The target, a RelE/StbE family mRNA interferase toxin from a type II toxin-antitoxin system of the Parcubacteria group: MKIFQSNKFERSLKKLPRHTIEKAIERIFLFEQNPFDRRLDTHKLHGKLKNLWSFSVIDRIRVLFEFDKSDVILLDIGDHDLYR

The starting binder, a 126-residue nanobody: QVQLVESGGGLVQAGGSLRLSCAVSGRTSSNYKMGWFRQAPGKEREFVAGIIWSLGITYVADSAKGRFTISRDNAKNSVYLQMDSLKPEDTALYYCAAQDSSRYSLFNFGGPYEYWGQGTQVTVSS

A model of the two together, with the target as the first chain:
């Protein structure tokens, strides 16, 4: 499984506090090992975002992503505004 | 045309320390992730520690957390793995690896690496 990131993901990640960035990197490592590890709370989104997924980082911070065949594209990271 | 050369391996007694170095040449940007991996005979290669060069952000695998530290030296274009409290189970061939941002995520330390060194042997005797 290859993981790619969008420019939006990179920009959003860099705006986060350092400890949140470090946690995000830890969670991406865990995600690569097992995308459905219970600690990630990975789930598919509904409605207008029905082909997108998210997983947990810390507190309200999540990663928005999509599957591209067997690969993954990290789309954004943030809190509630992530879905807007 | 990135080239990686590891050094600093050797024989050490359990509880001892070693510092591995990875000299980097041919790099054209600061947008690299660097990693240390190890492979013991009959085992799969495993991630040990990584660093995002431009941000200085590091991650150490659970098996080495608290014992190993990864760092970089911009002036020498080098990455270091400081290994303390070594155990016989740390015995392995240690590889340095690099990946630029143009092809894969920099924030996935377990992901693919395009450039690999030849490895340096670390042997920890009991």
């Amino acid at each position: 499984m290859k993981i790619f990131q969008s420019n939006k993901f990179e920009r959003s990640l860099k705006k986060l506090p350092r400890h949140t960035i470090e946690k995000a990197i830890e969670r991406i490592f865990l995600f690569e090992q097992n995308p459905f590890d219970r600690r990630l709370d990975t789930h598919k989104l509904h409605g207008k975002l029905k082909n997108l997924w998210s997983f947990s980082v810390i507190d309200r911070i999540r990663v928005l992503f999509e599957f591209d065949k067997s690969d993954v594209i990290l789309l954004d990271i943030g809190d509630h505004d992530l879905y807007r | 045309q990135v080239q990686l050369v590891e050094s600093g391996g050797g024989l050490v007694q359990a509880g001892g320390s070693l510092r591995l170095s990875c000299a980097v040449s041919g790099r054209t940007s600061s947008n690299y992730k660097m990693g240390w991996f190890r492979q013991a005979p009959g085992k799969e290669r495993e991630f040990v520690a990584g660093i995002i060069w431009s941000l200085g952000i590091t991650y150490v695998a659970d098996s080495a957390k608290g014992r190993f530290t990864i760092s970089r030296d911009n002036a020498k274009n080098s990455v270091y793995l400081q290994m303390d409290s070594l155990k016989p189970e740390d015995t392995a061939l240690y590889y340095c690896a690099a990946q630029d941002s143009s092809r894969y995520s920099l924030f996935n330390f377990g992901g693919p690496y395009e450039y690999w060194g030849q490895g340096t042997q670390v042997t920890v005797s009991s």

The site is a largely helical face of the toxin, running from Phe9 to Glu32, together with the neighbouring strand at Ile3 to Gln5. The nanobody meets it mainly through its CDR2 and CDR3 loops. Residues are numbered sequentially along each chain, without an antibody scheme.

Every structure and binding effect here is computed, and none has been measured. Each trial mutates the template, meaning the best design so far.

## Trial 1: position 59

In CDR2, Tyr59 rests against the target's Glu26 and Phe29. Does aspartate in place of Tyr59 do anything to binding?

Prediction: Yes, it weakens it. The variant has no reliable pose. Aspartate probably gives up the ring's contact with Phe29 while bringing a negative charge close to Glu26.

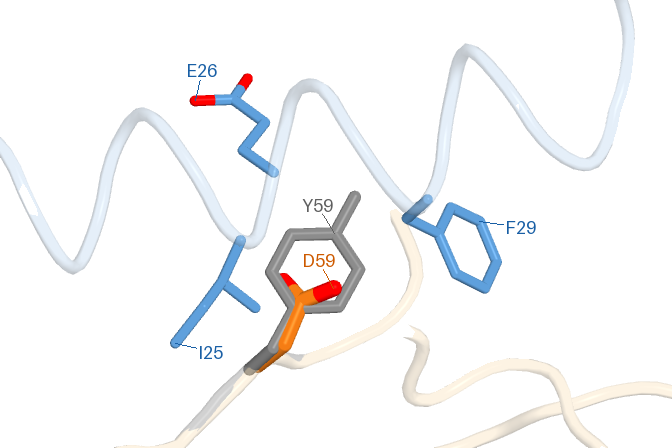
Aspartate in place of Tyr59, overlaid on the template's pose, with the old side chain gray, the new one orange and the target's Ile25, Glu26 and Phe29 blue. In every panel, a dashed line is a polar contact in that particular model; the discussion ignores those that don't recur across predictions.

## Trial 2: position 103

Arg103, in CDR3, only grazes the target's Phe4. Does tryptophan in place of Arg103 cost us any binding?

Prediction: Yes, some binding is lost. No pose is convincing, and so faint an original contact does little to explain why.

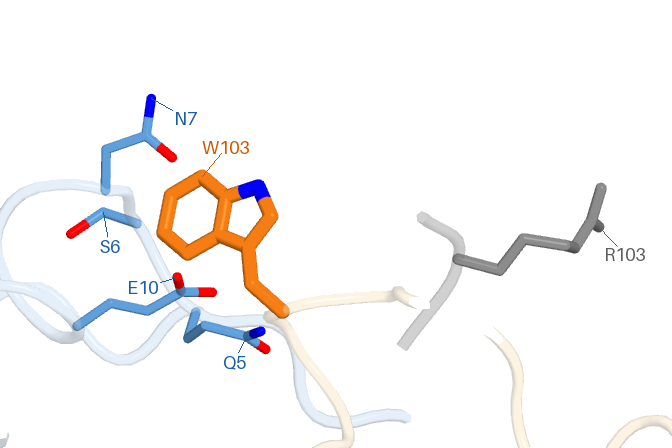
Tryptophan in place of Arg103, overlaid on the template's pose, with the target's Gln5, Ser6, Asn7 and Glu10.

## Trial 3: position 107

Phe107, also in CDR3, sits against the target's Leu13 and Ile25. True or false: aspartate in place of Phe107 would cost the binder some binding.

Prediction: True, binding drops. The modelled placement becomes uncertain. A charged group is likely a poor partner for these oily side chains, which cannot replace the water it would shed.

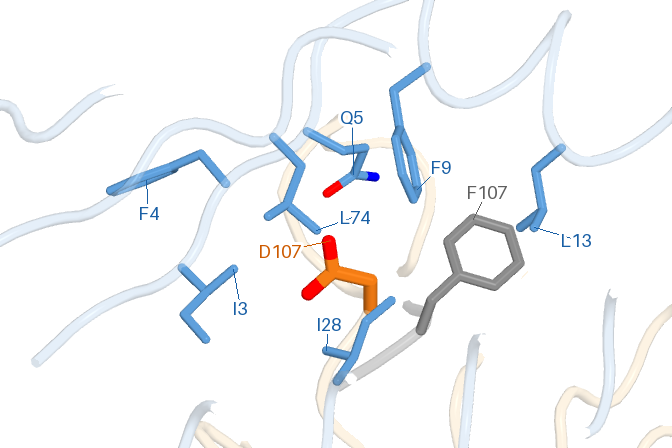
Aspartate in place of Phe107, overlaid on the template's pose, with target residues including Phe9, Leu13 and Ile28.

## Trial 4: position 105

The binder's Ser105 forms a backbone-to-backbone hydrogen bond with the target's Ile3, touches Ile3 and Phe4, and hydrogen bonds to Gln5. How would binding shift with glutamine in place of Ser105?

Prediction: It would probably not shift. Glutamine keeps only the backbone bond, and the binder moves. Its Ser101 gains a backbone hydrogen bond to the target's Gln5, while its Phe47 and Tyr59 leave Phe29 and its Phe107 leaves Ile25. The backbone link, which needs no particular side chain, may be what matters most here. We keep serine.

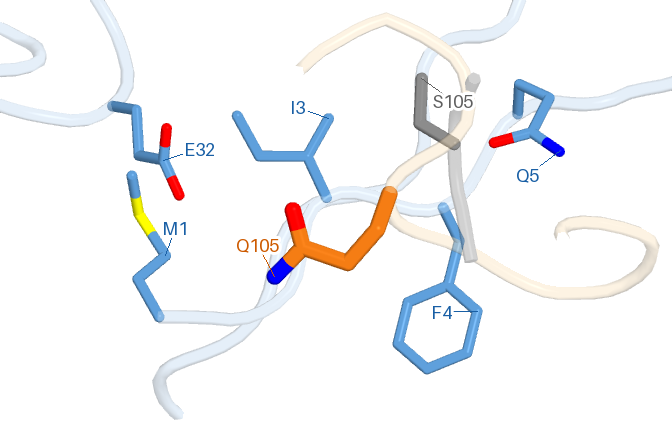
Glutamine in place of Ser105, with the target's Ile3, Phe4 and Gln5.

## Trial 5: position 107

We return to Phe107, against the target's Leu13 and Ile25. Does serine in place of Phe107 change binding at all?

Prediction: Yes, it weakens it. The pose is again unreliable. Serine is uncharged, so simply losing the large nonpolar ring seems enough to do harm.

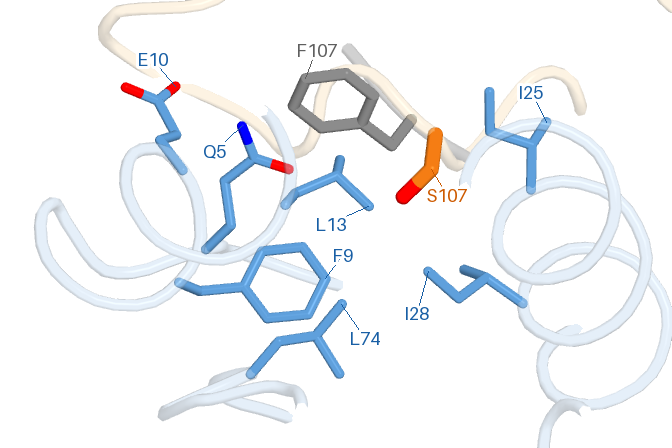
Serine in place of Phe107, with target residues including Phe9, Leu13 and Ile25.

## Trial 6: position 52

Ile52, in CDR2, just brushes the target's Ile25. Is there a binding cost to leucine in place of Ile52?

Prediction: No cost; binding holds. Leucine makes the same light contact. Elsewhere, the binder's Ile57 reaches the target's Glu22, and its Gly111 loses a backbone hydrogen bond to Glu32. Either isomer appears adequate for so loose a fit, and the template is unchanged.

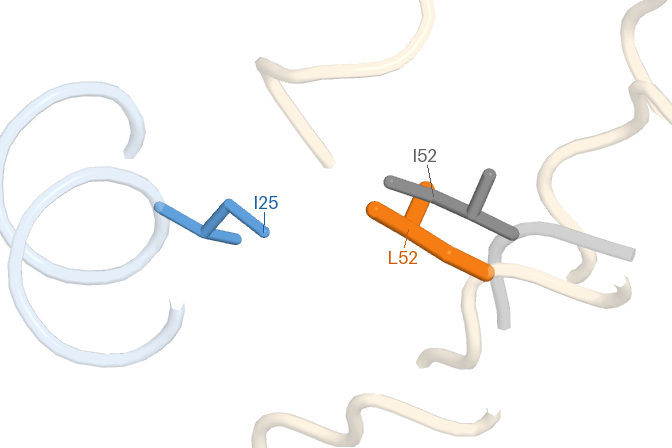
Leucine in place of Ile52, with the target's Ile25.

## Trial 7: position 107

The template still has Phe107 on the target's Leu13 and Ile25. True or false: lysine in place of Phe107 would give up some binding.

Prediction: True, binding is lost. No dependable pose emerges. Lysine has a long carbon chain, but its flexibility and charged tip probably make it a poor substitute for a flat ring.

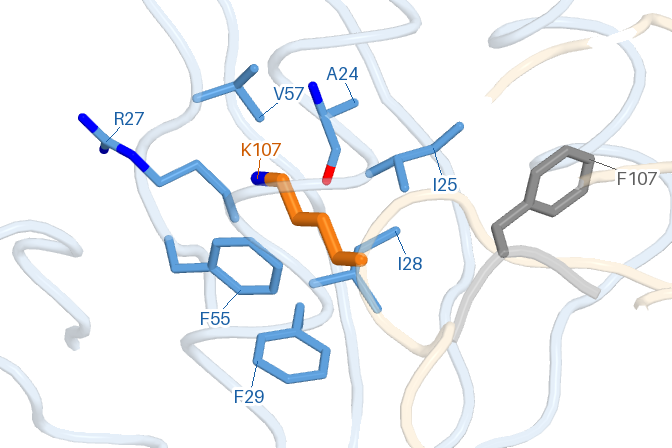
Lysine in place of Phe107, overlaid on the template's pose, with target residues including Ile25, Ile28 and Phe29.

## Trial 8: position 107

Consider the same contact with the target's Leu13 and Ile25. What would happen to binding with tryptophan in place of Phe107?

Prediction: It would probably stay about the same. The pose is uncertain, though, so this result deserves caution. A larger aromatic ring may preserve the nonpolar contact without improving the fit. Phenylalanine stays.

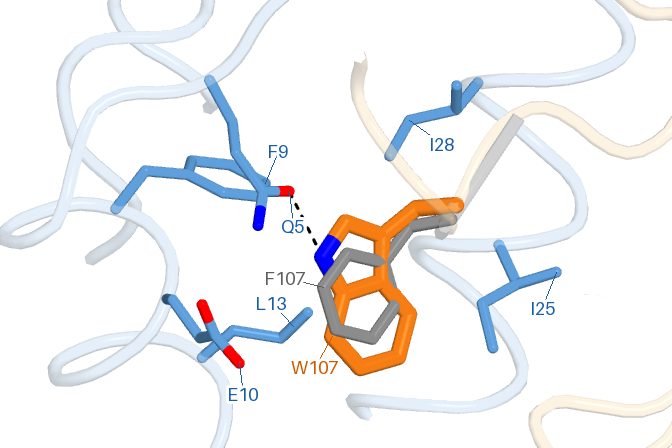
Tryptophan in place of Phe107, with target residues including Glu10, Leu13 and Ile25.

## Trial 9: position 107

Once more we start from Phe107 beside the target's Leu13 and Ile25. Does tyrosine in place of Phe107 do anything to binding?

Prediction: Yes, it strengthens it. Tyrosine keeps both contacts, extends to the target's Gln5 and Glu10, and hydrogen bonds to Glu10. The binder's Ile57 also picks up Glu22. The likely advantage is that the ring still covers the oily patch while the added hydroxyl finds a polar partner at its rim. Tyr107 joins the template.

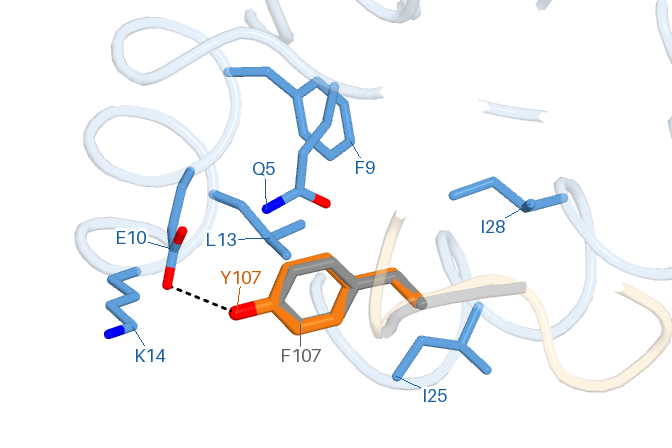
Tyrosine in place of Phe107, with target residues including Gln5, Glu10, Leu13 and Ile25.

## Trial 10: position 57

Ile57, in CDR2, now lies along the target's Ile21, Glu22 and Ile25. Does leucine in place of Ile57 cost us anything?

Prediction: No, binding holds steady. Leucine keeps those neighbours and adds the target's Arg18, while the binder's Tyr59 reaches Ile25. The extra contacts bring no predicted gain, which suggests that either branched side chain covers this surface well enough. We keep isoleucine.

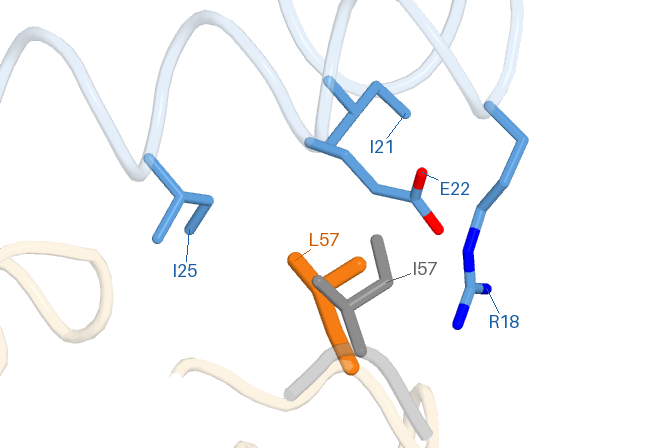
Leucine in place of Ile57, with the target's Arg18, Ile21, Glu22 and Ile25.

## Trial 11: position 55

Leu55, in CDR2, hydrogen bonds through its backbone to the target's Arg18. True or false: valine in place of Leu55 would cost some binding.

Prediction: True, binding weakens. Valine makes no lasting contact with the target. The binder's Ile57 also loses Glu22, and its Tyr107 loses the hydrogen bond to Glu10. Valine branches right next to the backbone, so it may alter the loop's shape and with it the seating of the binder.

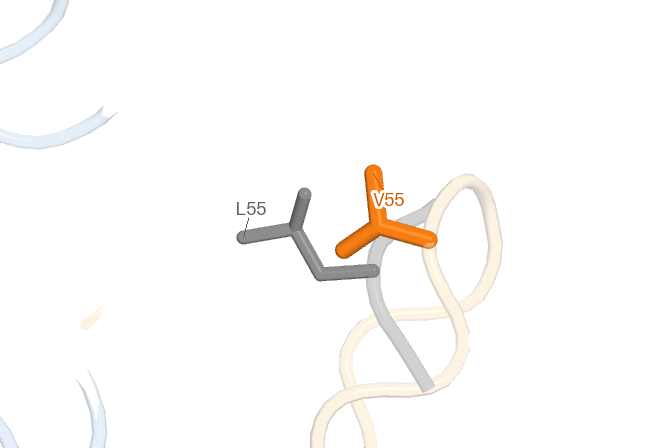
Valine in place of Leu55, with no target residue near enough to be drawn.

## Trial 12: position 109

Phe109, in CDR3, leans on the target's Ile25. How would binding respond to serine in place of Phe109?

Prediction: It would likely weaken sharply. The variant has no trustworthy pose. Serine is probably too small and polar to cover Ile25, and the missing ring may also have supported the loop.

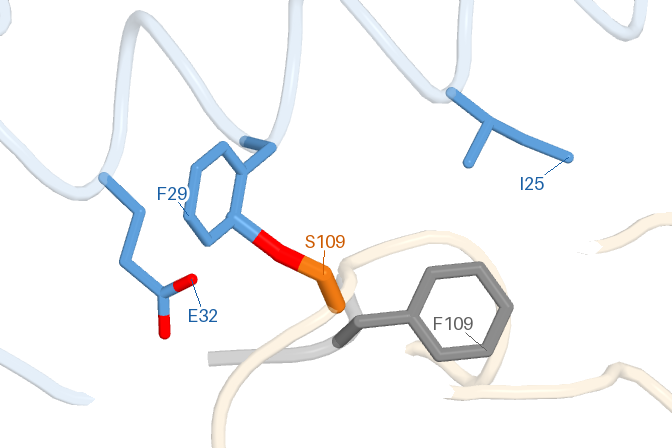
Serine in place of Phe109, with the target's Ile25, Phe29 and Glu32.

## Trial 13: position 110

The backbone of the binder's Gly110 hydrogen bonds to the target's Glu32. Does phenylalanine in place of Gly110 affect binding?

Prediction: Yes, it weakens it. The placement becomes doubtful. Glycine allows close approaches and unusual backbone angles, and a bulky ring may interfere with either.

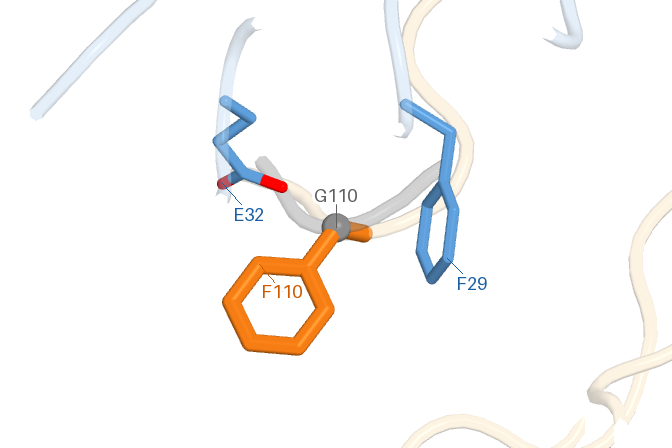
Phenylalanine in place of Gly110, with the target's Phe29 and Glu32.

## Trial 14: position 106

Leu106, in CDR3, makes only glancing contact with the target's Gln5. Do we lose any binding with isoleucine in place of Leu106?

Prediction: No, we gain a great deal. Isoleucine touches Gln5 just as lightly, so the contacts do not explain the result. One guess is that its branching steadies the loop in a favorable shape. Ile106 is carried forward.

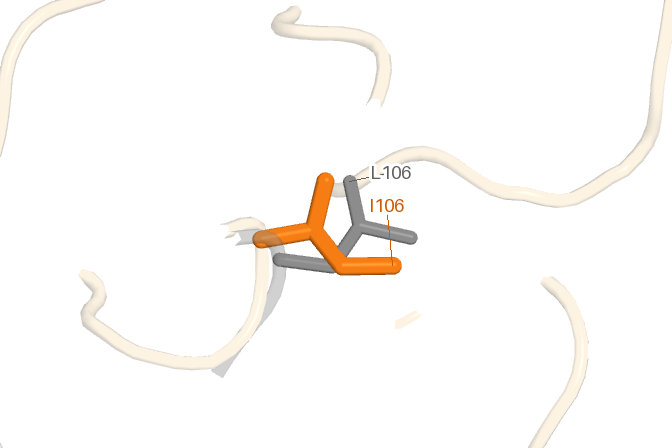
Isoleucine in place of Leu106, with no target residue near enough to be drawn.

## Trial 15: position 108

In the current template, Asn108 of CDR3 touches the target's Ile3 and Glu32 and hydrogen bonds to Glu32. True or false: arginine in place of Asn108 would cost binding.

Prediction: True, and the loss is large. No credible pose remains. Arginine could in principle pair with Glu32, but it is probably too long for this space.

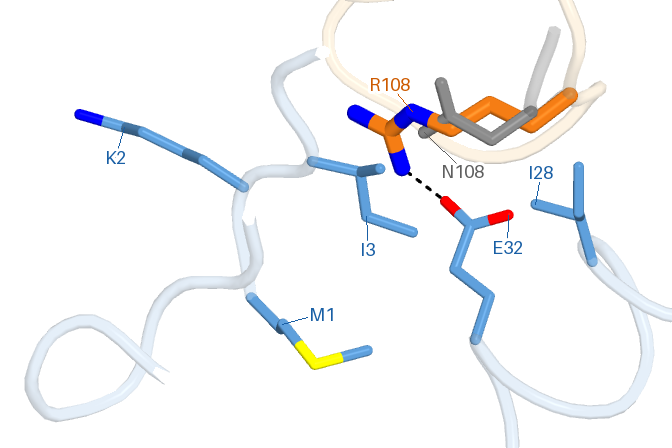
Arginine in place of Asn108, with target residues including Ile3, Ile28 and Glu32.

## Trial 16: position 108

Asn108 still touches the target's Ile3 and hydrogen bonds to Glu32. How would binding shift with alanine in place of Asn108?

Prediction: It would probably strengthen greatly. Alanine touches only Ile3, and the backbone of the binder's Phe109 now bonds to Glu32. The binder's Ile57 gains the target's Arg18, while its Ser105 loses Phe4 and its Tyr107 loses Phe9. A small side chain may let the loop settle where its backbone can engage Glu32, which would also fit the arginine result. Ala108 joins the template.

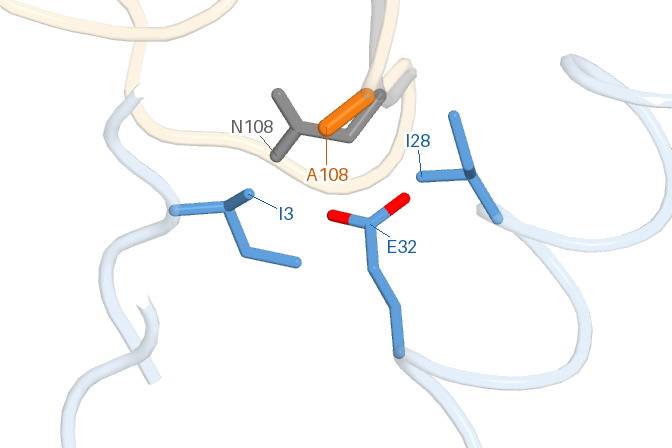
Alanine in place of Asn108, with the target's Ile3, Ile28 and Glu32.

## What this target wants

The best design carries Ile106, Tyr107 and Ala108, all in CDR3. It is predicted to bind far better than the starting nanobody, with a confidently modelled interface.

Its sequence: QVQLVESGGGLVQAGGSLRLSCAVSGRTSSNYKMGWFRQAPGKEREFVAGIIWSLGITYVADSAKGRFTISRDNAKNSVYLQMDSLKPEDTALYYCAAQDSSRYSIYAFGGPYEYWGQGTQVTVSS

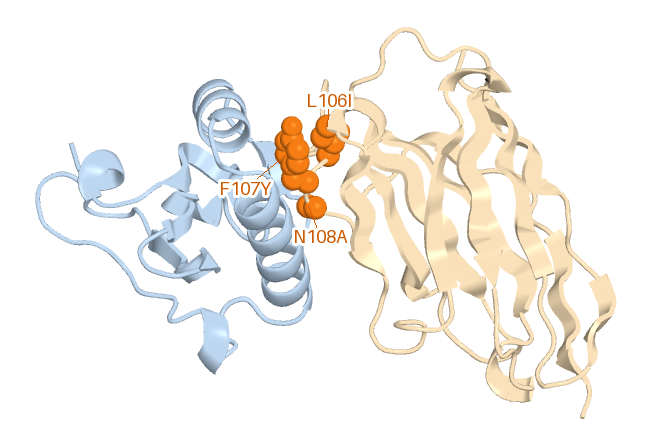
The whole final complex, with the target pale blue, the binder pale orange and the side chains that differ from the start as orange spheres.

The predictions favor nonpolar cover for the target's Leu13, Ile25 and Phe29, supplied by the binder's Tyr107, Phe109 and Tyr59, with Ile52, Ile57 and the framework's Phe47 alongside. Position 107 prefers an aromatic ring, above all tyrosine, which can also bond to the target's Glu10. Positions 52 and 57 accept either isoleucine or leucine, whereas 106 clearly prefers isoleucine, for reasons the contacts leave open.

Around that core, the models favor hydrogen bonds from the binder's backbone: Ser105 to the target's Ile3, Leu55 and Gly56 to Arg18, and Phe109, Gly110 and Gly111 to Glu32. Small side chains, alanine at 108 and glycine at 110, appear to make room for the Glu32 bonds.

The predictions argue against swapping the rings at 59, 107 or 109 for the small polar or charged residues tried, and against adding bulk at 108 or 110. They also disfavor valine at 55 and tryptophan at 103, even though the original side chains there hardly touch the target.